Side-chain replacements in an antibody Fv against holo-[acyl-carrier-protein] synthase

The surface this antibody covers on Clostridium perfringens holo-[acyl-carrier-protein] synthase is mostly helical, with a few residues contributed by adjoining loops. Isoleucines, a leucine and a methionine give it a hydrophobic patch, and charged and polar side chains make up the rest.

Target sequence: MIIGIGVDIIEIERVRQAIQNNKNFLSKLFTEREIDYFISRNMNSEVIAGNFAAKEAVSKALGTGIRGFSFKDIEILRNELGKPEVILHNGANLIGNKLVENNNSLRVHLSISHNNSSAIAYSVLEGEYYGNM

Starting Fv: VH: QVQLVQSGAEVKKPGASVKVSCKASGYTFLDYIINWMRQAPGQGLEWMGWIIPASRFTTYADKFQGRVTFTLDTSISTAYMELSRLRSDDTAVYYCARANPKTTALDYWGQGTLVTVSS VL: DVVMTQSPLSLPVTLGQPASISCRSSQSLLVPGLGQKLHWYLQKPGQSPQLLIYLVSNRASGVPDRFSGSGSGTDFTLKISRVEAEDVGVYYCMQSIFLKHTFGQGTKLEIK

Predicted structure:
């Protein structure tokens, strides 16, 4: 059952400028694992902007925006095939779990795309049945 | 073969600036991170910061924030470190070194550049 | 900032004997899903530093197998099973798990 949808689009140049103008931007908003991934991608601004948009999209799908948890609590990583994966921590995890009924687990779907100027992320939250009743 | 060749020794007066070059060869310059370190006489290594040539992203150690600038000339595979408002305790050997982005370990180092700051 | 503390700072060793150098960080270098970015460098007299061990325990190319690294979290160790004359120099640990990297103070290994 679909519980929420979120989309976000951001200008890559705005993210580049935020990184340049605020020395703590990355460390405040991203986990060490996310920053490690960005370094492996040469700190490419479109990759960082994609993860930023993804965090916003997921927060919108949760229905809260960034409220009751930090930006780091929505962690965007990549699996072995390069597919984006979402991990919810702390308050974001608690909010996500409250959105699902008993015997359902939260599943967060995410797609990220970009062109030369913008990054977009789309997230769908789903309650997924995992038990017998 | 990988090499990082640095510019020659410099003598500066307090208040001046110095710009040290680090010319890379034997690898794809845009694929590796450049770190800068220094070592005062008889002292240990001190990390100054790093730059990613492909994106020009920089991070500086807090101690040097506001006085140090990393720049590049990618057409000649060269990194630069400029330190301004020099004082006598900036006398040190300055090193560049490259890092593999996956490990961030410093696998090849330049030969060092002695910068002496004296009146 | 993460502080890296080496012990001892001076290490006189008899040729052929083992040596051990400790490196402690003020914060855990464990991040789930990442290798621990703790590296060791050797600076021989009059030379630039050279990479010895990366990611706690991996020997860099050309490094003899008498060098080994171990540890986790906040406590890391470099061991030399049998010290040779060419091992003289200053050993540094370095963390690179955070955006701002830090070196230990160095351990000067000398032959007695």
């Amino acid at each position: 059952m679909i519980i929420g949808i979120g989309v976000d689009i951001i200008e890559i140049e705005r993210v580049r400028q935020a990184i340049q103008n605020n020395k703590n931007f990355l460390s405040k908003l991203f986990t060490e694992r996310e920053i490690d991934y960005f370094i492996s991608r040469n700190m490419n601004s479109e990759v960082i902007a994609g993860n930023f948009a993804a965090k916003e999209a997921v927060s919108k799908a949760l229905g809260t925006g960034i409220r009751g948890f930090s930006f780091k609590d929505i962690e965007i990583l990549r699996n072995e095939l390069g597919k984006p994966e979402v991990i919810l921590h702390n308050g974001a995890n608690l909010i996500g779990n409250k959105l699902v009924e008993n015997n359902n687990s939260l599943r967060v779907h995410l797609s990220i795309s970009h062109n030369n100027s913008s990054a977009i992320a789309y997230s769908v939250l789903e309650g997924e049945y995992y038990g017998n009743m | 073969q990988v090499q990082l060749v640095q510019s020659g020794a410099e003598v500066k007066k307090p208040g001046a600036s110095v710009k040290v070059s680090c010319k890379a060869s034997g690898y794809t310059f845009l694929d590796y991170i450049i770190n800068w370190m220094r070592q005062a006489p008889g002292q240990g290594l001190e990390w100054m910061g790093w730059i990613i040539p492909a994106s020009r992203f920089t991070t500086y150690a807090d101690k040097f924030q506001g006085r140090v600038t990393f720049t590049l000339d990618t057409s000649i595979s060269t990194a630069y470190m400029e330190l301004s408002r020099l004082r006598s305790d900036d006398t040190a050997v300055y090193y560049c070194a490259r890092a593999n982005p996956k490990t961030t370990a410093l696998d090849y180092w330049g030969q060092g550049t002695l910068v002496t700051v004296s009146s | 900032d993460v502080v890296m503390t080496q012990s001892p700072l001076s290490l006189p060793v008899t040729l052929g004997q083992p040596a051990s150098i400790s490196c402690r960080s003020s914060q855990s270098l464990l991040v789930p899903g990442l290798g621990q970015k703790l590296h060791w460098y050797l600076q021989k007299p009059g030379q630039s530093p050279q990479l010895l061990i990366y990611l706690v325990s991996n020997r860099a190319s050309g490094v003899p197998d008498r060098f080994s690294g171990s540890g986790s979290g906040t406590d890391f160790t470099l061991k030399i099973s049998r010290v040779e004359a060419e091992d003289v120099g200053v050993y540094y640990c370095m963390q690179s798990i955070f955006l701002k990297h830090t070196f230990g103070q160095g351990t000067k290994l000398e032959i007695k």

All structures and binding outcomes here are computed predictions, and none comes from an assay. Antibody residues carry HC or LC for the heavy or light chain, and unprefixed residues belong to the target. Numbering runs sequentially along each chain.

At the start, CDR-H2 covers Ile19, Leu26, Ile39, Asn42 and Met43, while framework HC Asp62 pairs with Lys23. CDR-L1 meets Glu32, Arg33 and Asp36, and CDR-L3 reaches Leu26, Glu32 and Ile35.

The first design, LC p.Ile97Leu, has stronger predicted binding and becomes the running best. The isoleucine in CDR-L3 makes no lasting contact with the target, whereas leucine rests against Glu32. Moving the branch one carbon outward probably helps an equally sized side chain reach the glutamate's aliphatic stem.

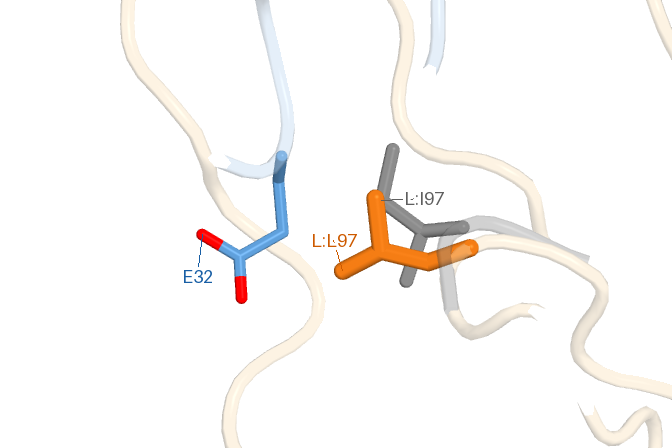
LC p.Ile97Leu beside Glu32, with the old side chain gray, the new one orange and the target residue blue. Throughout, dashed lines are the polar contacts of just the one model drawn; the text goes by what most predictions agree on, which may be fewer bonds.

With HC p.Phe57Ile + LC p.Leu97Ser, predicted binding is weaker, and neither replacement is kept. In CDR-H2, HC Ile57 holds Ile19 and Met43 but loses the ring's contact with Leu26, and LC Ser97 only grazes Glu32. A new hydrogen bond from HC Thr58 to Gln20 apparently fails to offset the lost packing, though the cost cannot be assigned to either replacement alone.

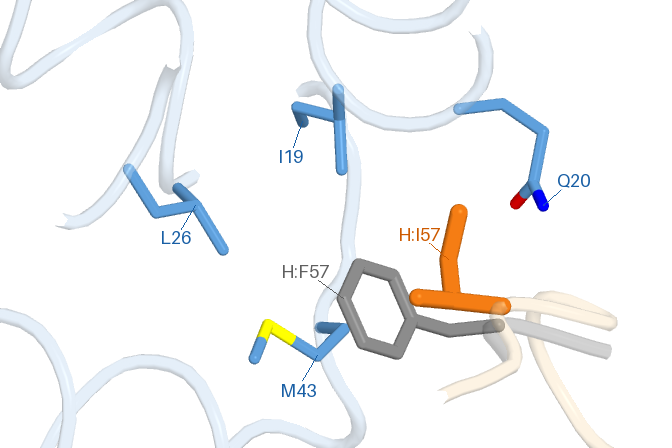
HC p.Phe57Ile with target Ile19, Gln20, Leu26 and Met43.

HC p.Ala54Ser also weakens predicted binding. The alanine methyl in CDR-H2 sits against Asn42, which serine hardly contacts. The hydroxyl may be paying to shed water without gaining a hydrogen bond to the target.

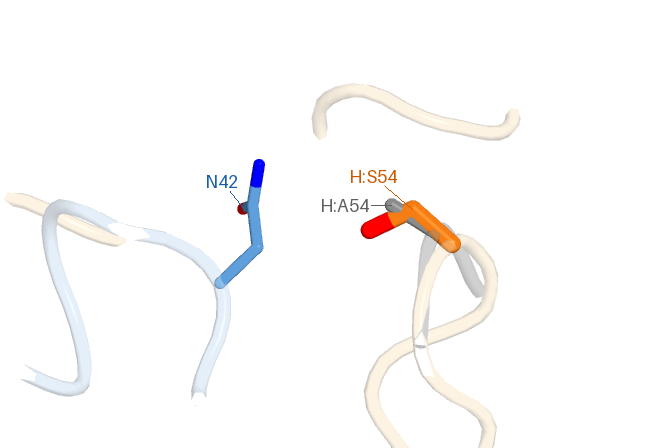
HC p.Ala54Ser beside target Asn42.

The CDR-H2 pair HC p.Trp50Phe + HC p.Ile52Tyr gives weaker predicted binding than the running best. Tryptophan spans Ile39 and Met43, and the smaller phenylalanine loses both. Tyrosine keeps the isoleucine's contacts with Asn42 and Met43, reaches Ile39, and hydrogen bonds to Asn42 and the Ile39 backbone. Losing the broad indole plausibly outweighs these additions.

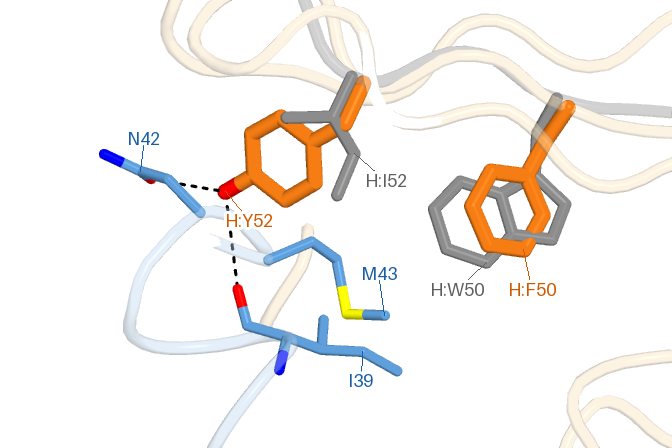
HC p.Trp50Phe + HC p.Ile52Tyr with target Ile39, Asn42 and Met43.

HC p.Ala54Lys leaves predicted binding about the same, so alanine stays. Lysine lies against Asn42 as alanine does, presumably using its methylenes and leaving its charge in solvent. Taken with the serine result, this suggests that a nonpolar contact near the backbone matters more here than length.

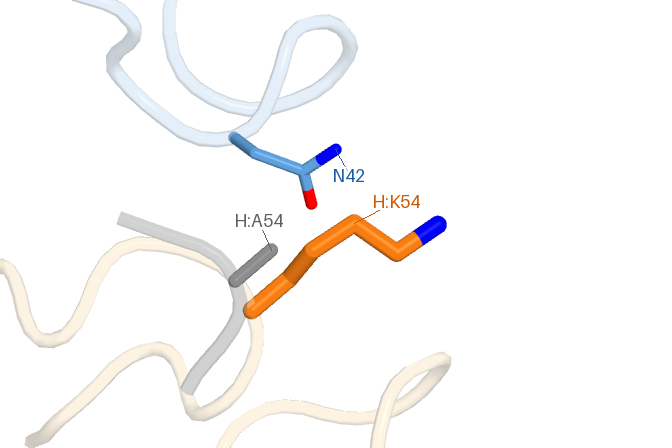
HC p.Ala54Lys beside target Asn42.

For LC p.Gly35Pro + LC p.Phe98Gly, predicted binding is stronger, and both enter the running best. In CDR-L1, neither LC Gly35 nor its proline successor engages the target steadily. In CDR-L3, the phenylalanine's contact with Glu32 gives way to a glycine that just brushes Ile35 and Ile39, while HC Pro101 in CDR-H3 settles against Ser40. Removing the ring might ease the fit, or proline might stiffen its loop, but this design cannot separate the two.

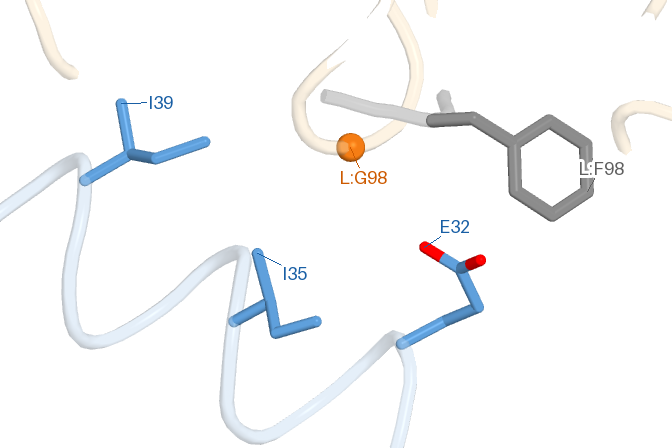
LC p.Phe98Gly with target Glu32, Ile35 and Ile39.

Combining HC p.Trp50Tyr + HC p.Ser55Tyr + LC p.Lys37Ile makes predicted binding far weaker, and the design is dropped. The Fv cannot be placed reliably, so its new contacts are unknown. In the running best, HC Trp50 covers Ile39 and Met43, HC Ser55 hydrogen bonds to the Asn42 backbone, and LC Lys37 in CDR-L1 forms a salt bridge with Asp36. Disturbing any or all of these could be responsible.

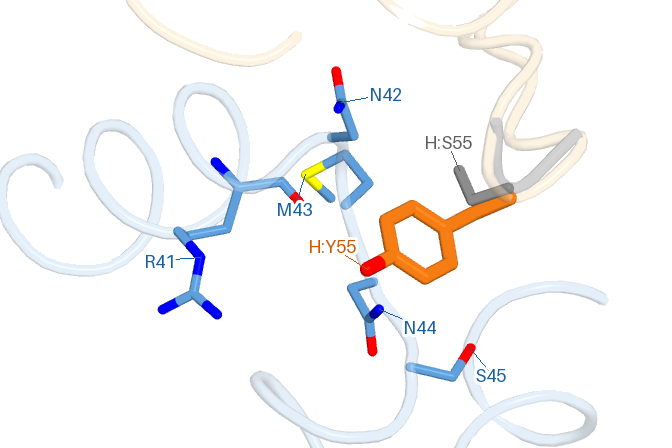
HC p.Ser55Tyr, superimposed on the earlier design's pose, with target residues Arg41 through Ser45.

On its own, HC p.Ile52Tyr leaves predicted binding essentially unchanged and is not kept. Tyrosine preserves the contacts with Asn42 and Met43 and again hydrogen bonds to Asn42 and the Ile39 backbone. Elsewhere, HC Asp62 regains the salt bridge to Lys23 seen at the start, but HC Pro101 leaves Ser40, so gains and losses may cancel. This points to HC p.Trp50Phe as the likelier liability in the earlier pair, although the light chain has since changed.

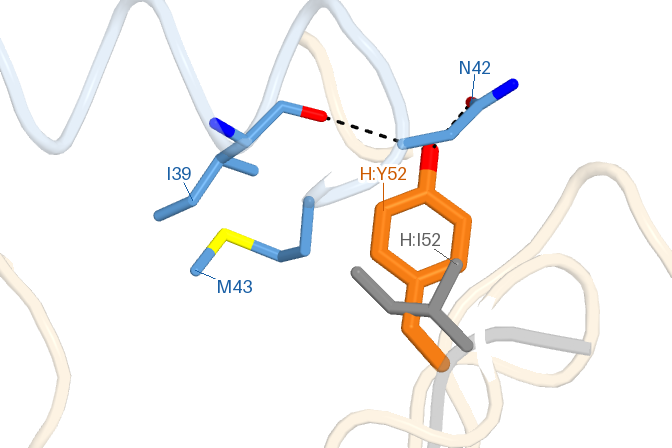
HC p.Ile52Tyr with target Ile39, Asn42 and Met43.

LC p.Val31Tyr makes little difference to predicted binding, and valine remains. Both side chains lie along Glu32 and Arg33 from CDR-L1, and the larger ring finds no additional partner.

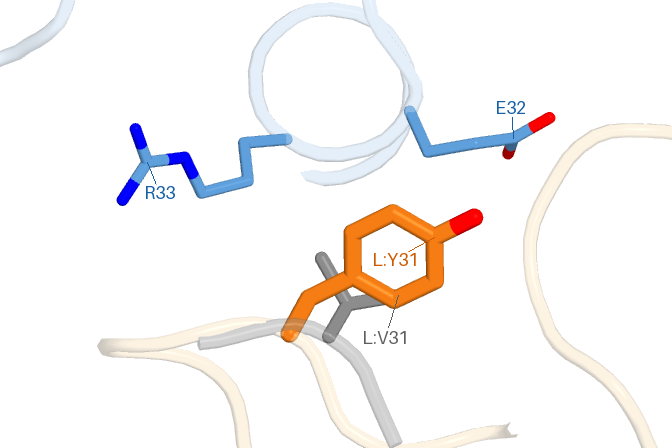
LC p.Val31Tyr beside target Glu32 and Arg33.

With HC p.Ile52Val + HC p.Ser55Pro, predicted binding comes out weaker. Valine retains the contacts with Asn42 and Met43. Proline touches Met43 and Asn44 but gives up the serine's hydrogen bond to the Asn42 backbone, and HC Ala54 loses Asn42 too. Having neither a hydroxyl nor a backbone NH to donate, proline is the likelier cause, though it is not tested alone.

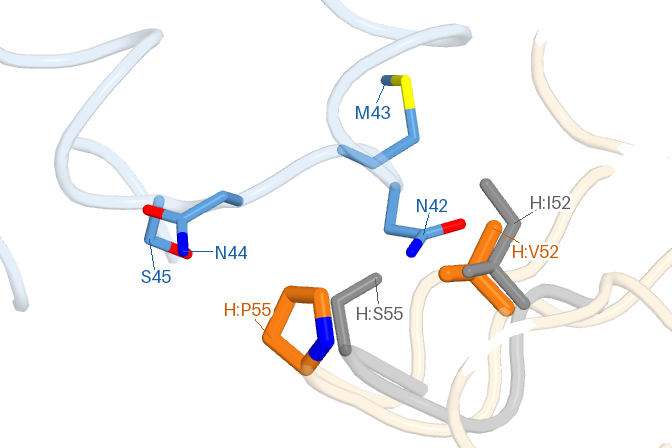
HC p.Ile52Val + HC p.Ser55Pro with target Asn42, Met43, Asn44 and Ser45.

In CDR-H3, HC p.Lys102Tyr + HC p.Thr104Leu yields predicted binding level with the running best, which stands. Glancing contacts become fuller ones, tyrosine against Ser40 and leucine against Ile39, and LC Leu99 gains Met43. However, HC Trp50 loses Met43 and HC Pro101 loses Ser40, so the new side chains seem mainly to redistribute contact over the same surface.

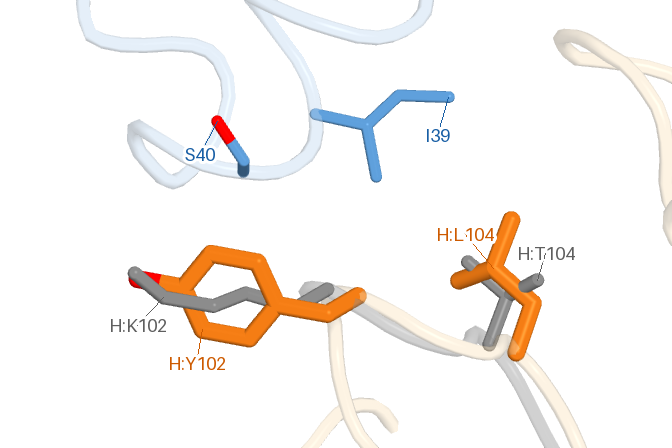
HC p.Lys102Tyr + HC p.Thr104Leu with target Ile39 and Ser40.

The design carrying HC p.Ile52Val + HC p.Phe57Ile + LC p.Lys100Leu shows stronger predicted binding and takes over as the running best. HC Val52 keeps Asn42 and Met43, while HC Ile57 keeps Ile19 and Met43 and trades Leu26 for Gln20. HC Thr58 now hydrogen bonds to Gln20 through both backbone and side chain, and HC Ser55 gains contact with Met43 as HC Trp50 loses it.

Both designs containing HC Ile57 bond HC Thr58 to Gln20, so the smaller side chain may let the loop approach that helix. In CDR-L3, neither LC Lys100 nor the leucine holds a persistent contact at this stage, but the lysine lies near Lys23 in the starting design, and removing its charge could ease repulsion. No single replacement can take the credit, and both heavy-chain ones also occur in designs with weaker predicted binding.

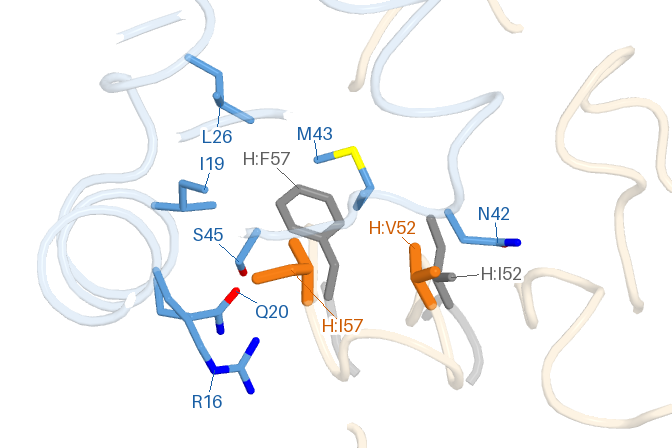
HC p.Ile52Val + HC p.Phe57Ile among target residues including Ile19, Gln20, Leu26, Asn42 and Met43.

After HC p.Ser55Arg, predicted binding is far weaker, so serine stays. By now the serine touches Met43, hydrogen bonds to the backbones of Asn42 and Met43, and bonds to Arg16 through its own backbone. Arginine exchanges all this for contact with Asn44 and a salt bridge to Glu46, and HC Ala54 parts from Asn42. It is probably too long for the serine's niche, with the salt bridge a poor substitute for that close network.

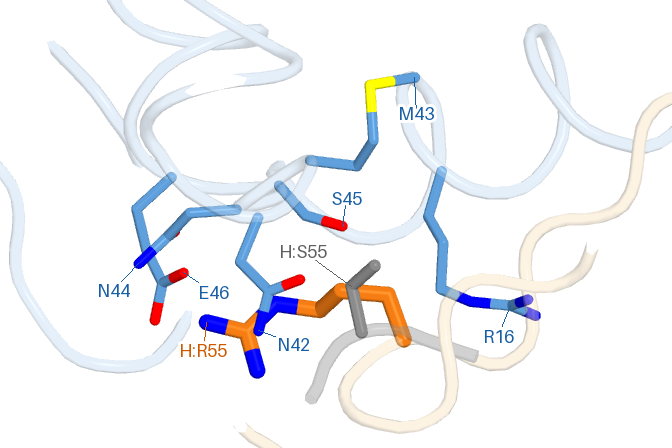
HC p.Ser55Arg with target Arg16 and Asn42 through Glu46.

LC p.Gly98Ala + LC p.Leu99Phe leads to weaker predicted binding and is set aside. Glycine skims Glu32, Ile35 and Ile39, whereas alanine has no consistent partner. Phenylalanine keeps the leucine's contacts with Leu26 and Ile35 and adds Ile39 and Met43, so the contacts do not readily explain the result. Extra bulk or lost glycine flexibility might strain CDR-L3.

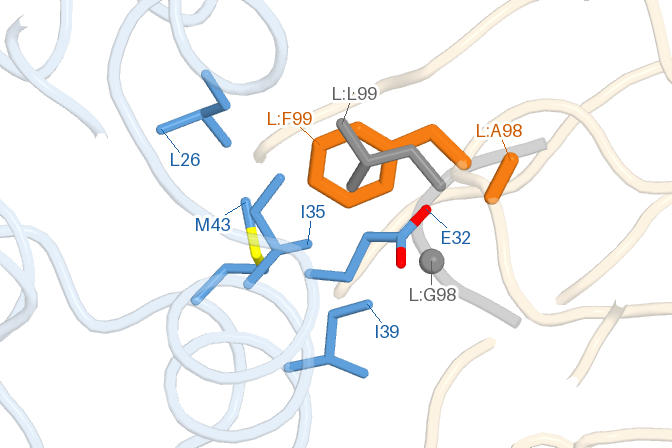
LC p.Gly98Ala + LC p.Leu99Phe with target Leu26, Glu32, Ile35, Ile39 and Met43.

The best design of the series carries HC p.Ile52Val + HC p.Phe57Ile + LC p.Gly35Pro + LC p.Ile97Leu + LC p.Phe98Gly + LC p.Lys100Leu. Its predicted binding is far stronger than that of the start, and its interface is modelled with confidence.

Its sequence: VH: QVQLVQSGAEVKKPGASVKVSCKASGYTFLDYIINWMRQAPGQGLEWMGWIVPASRITTYADKFQGRVTFTLDTSISTAYMELSRLRSDDTAVYYCARANPKTTALDYWGQGTLVTVSS VL: DVVMTQSPLSLPVTLGQPASISCRSSQSLLVPGLPQKLHWYLQKPGQSPQLLIYLVSNRASGVPDRFSGSGSGTDFTLKISRVEAEDVGVYYCMQSLGLLHTFGQGTKLEIK

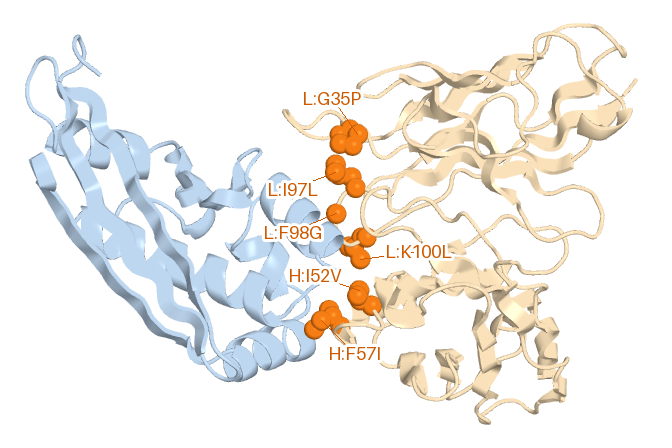
The whole final complex, with the target pale blue, the Fv pale orange and side chains that differ from the start as orange spheres.

Against this target, the predictions favor a CDR-H2 fitted closely to Asn42 and Met43. That means a small hydrogen-bonding side chain at HC Ser55, nonpolar contact from HC Ala54 and HC Val52, and probably the full indole of HC Trp50 over Ile39. Aliphatic HC Ile57 and LC Leu99 cover Ile19, Met43, Leu26 and Ile35 between them. On the polar surface, HC Thr58 bonds to Gln20, HC Asp62 and LC Lys37 supply opposite charges for Lys23 and Asp36, HC Pro101 meets Ser40, and LC Val31 and LC Leu34 lie along the helix bearing Arg33.

The predictions also favor LC Leu97, although its Glu32 contact is not evident in the final complex, while LC Pro35, LC Gly98 and LC Leu100 are supported only in combination. They argue against replacing HC Ser55 with arginine, and probably with tyrosine or proline, against serine in place of HC Ala54, and against enlarging LC Gly98 and LC Leu99 together. Larger side chains over surface that is already covered bring no predicted gain in these designs.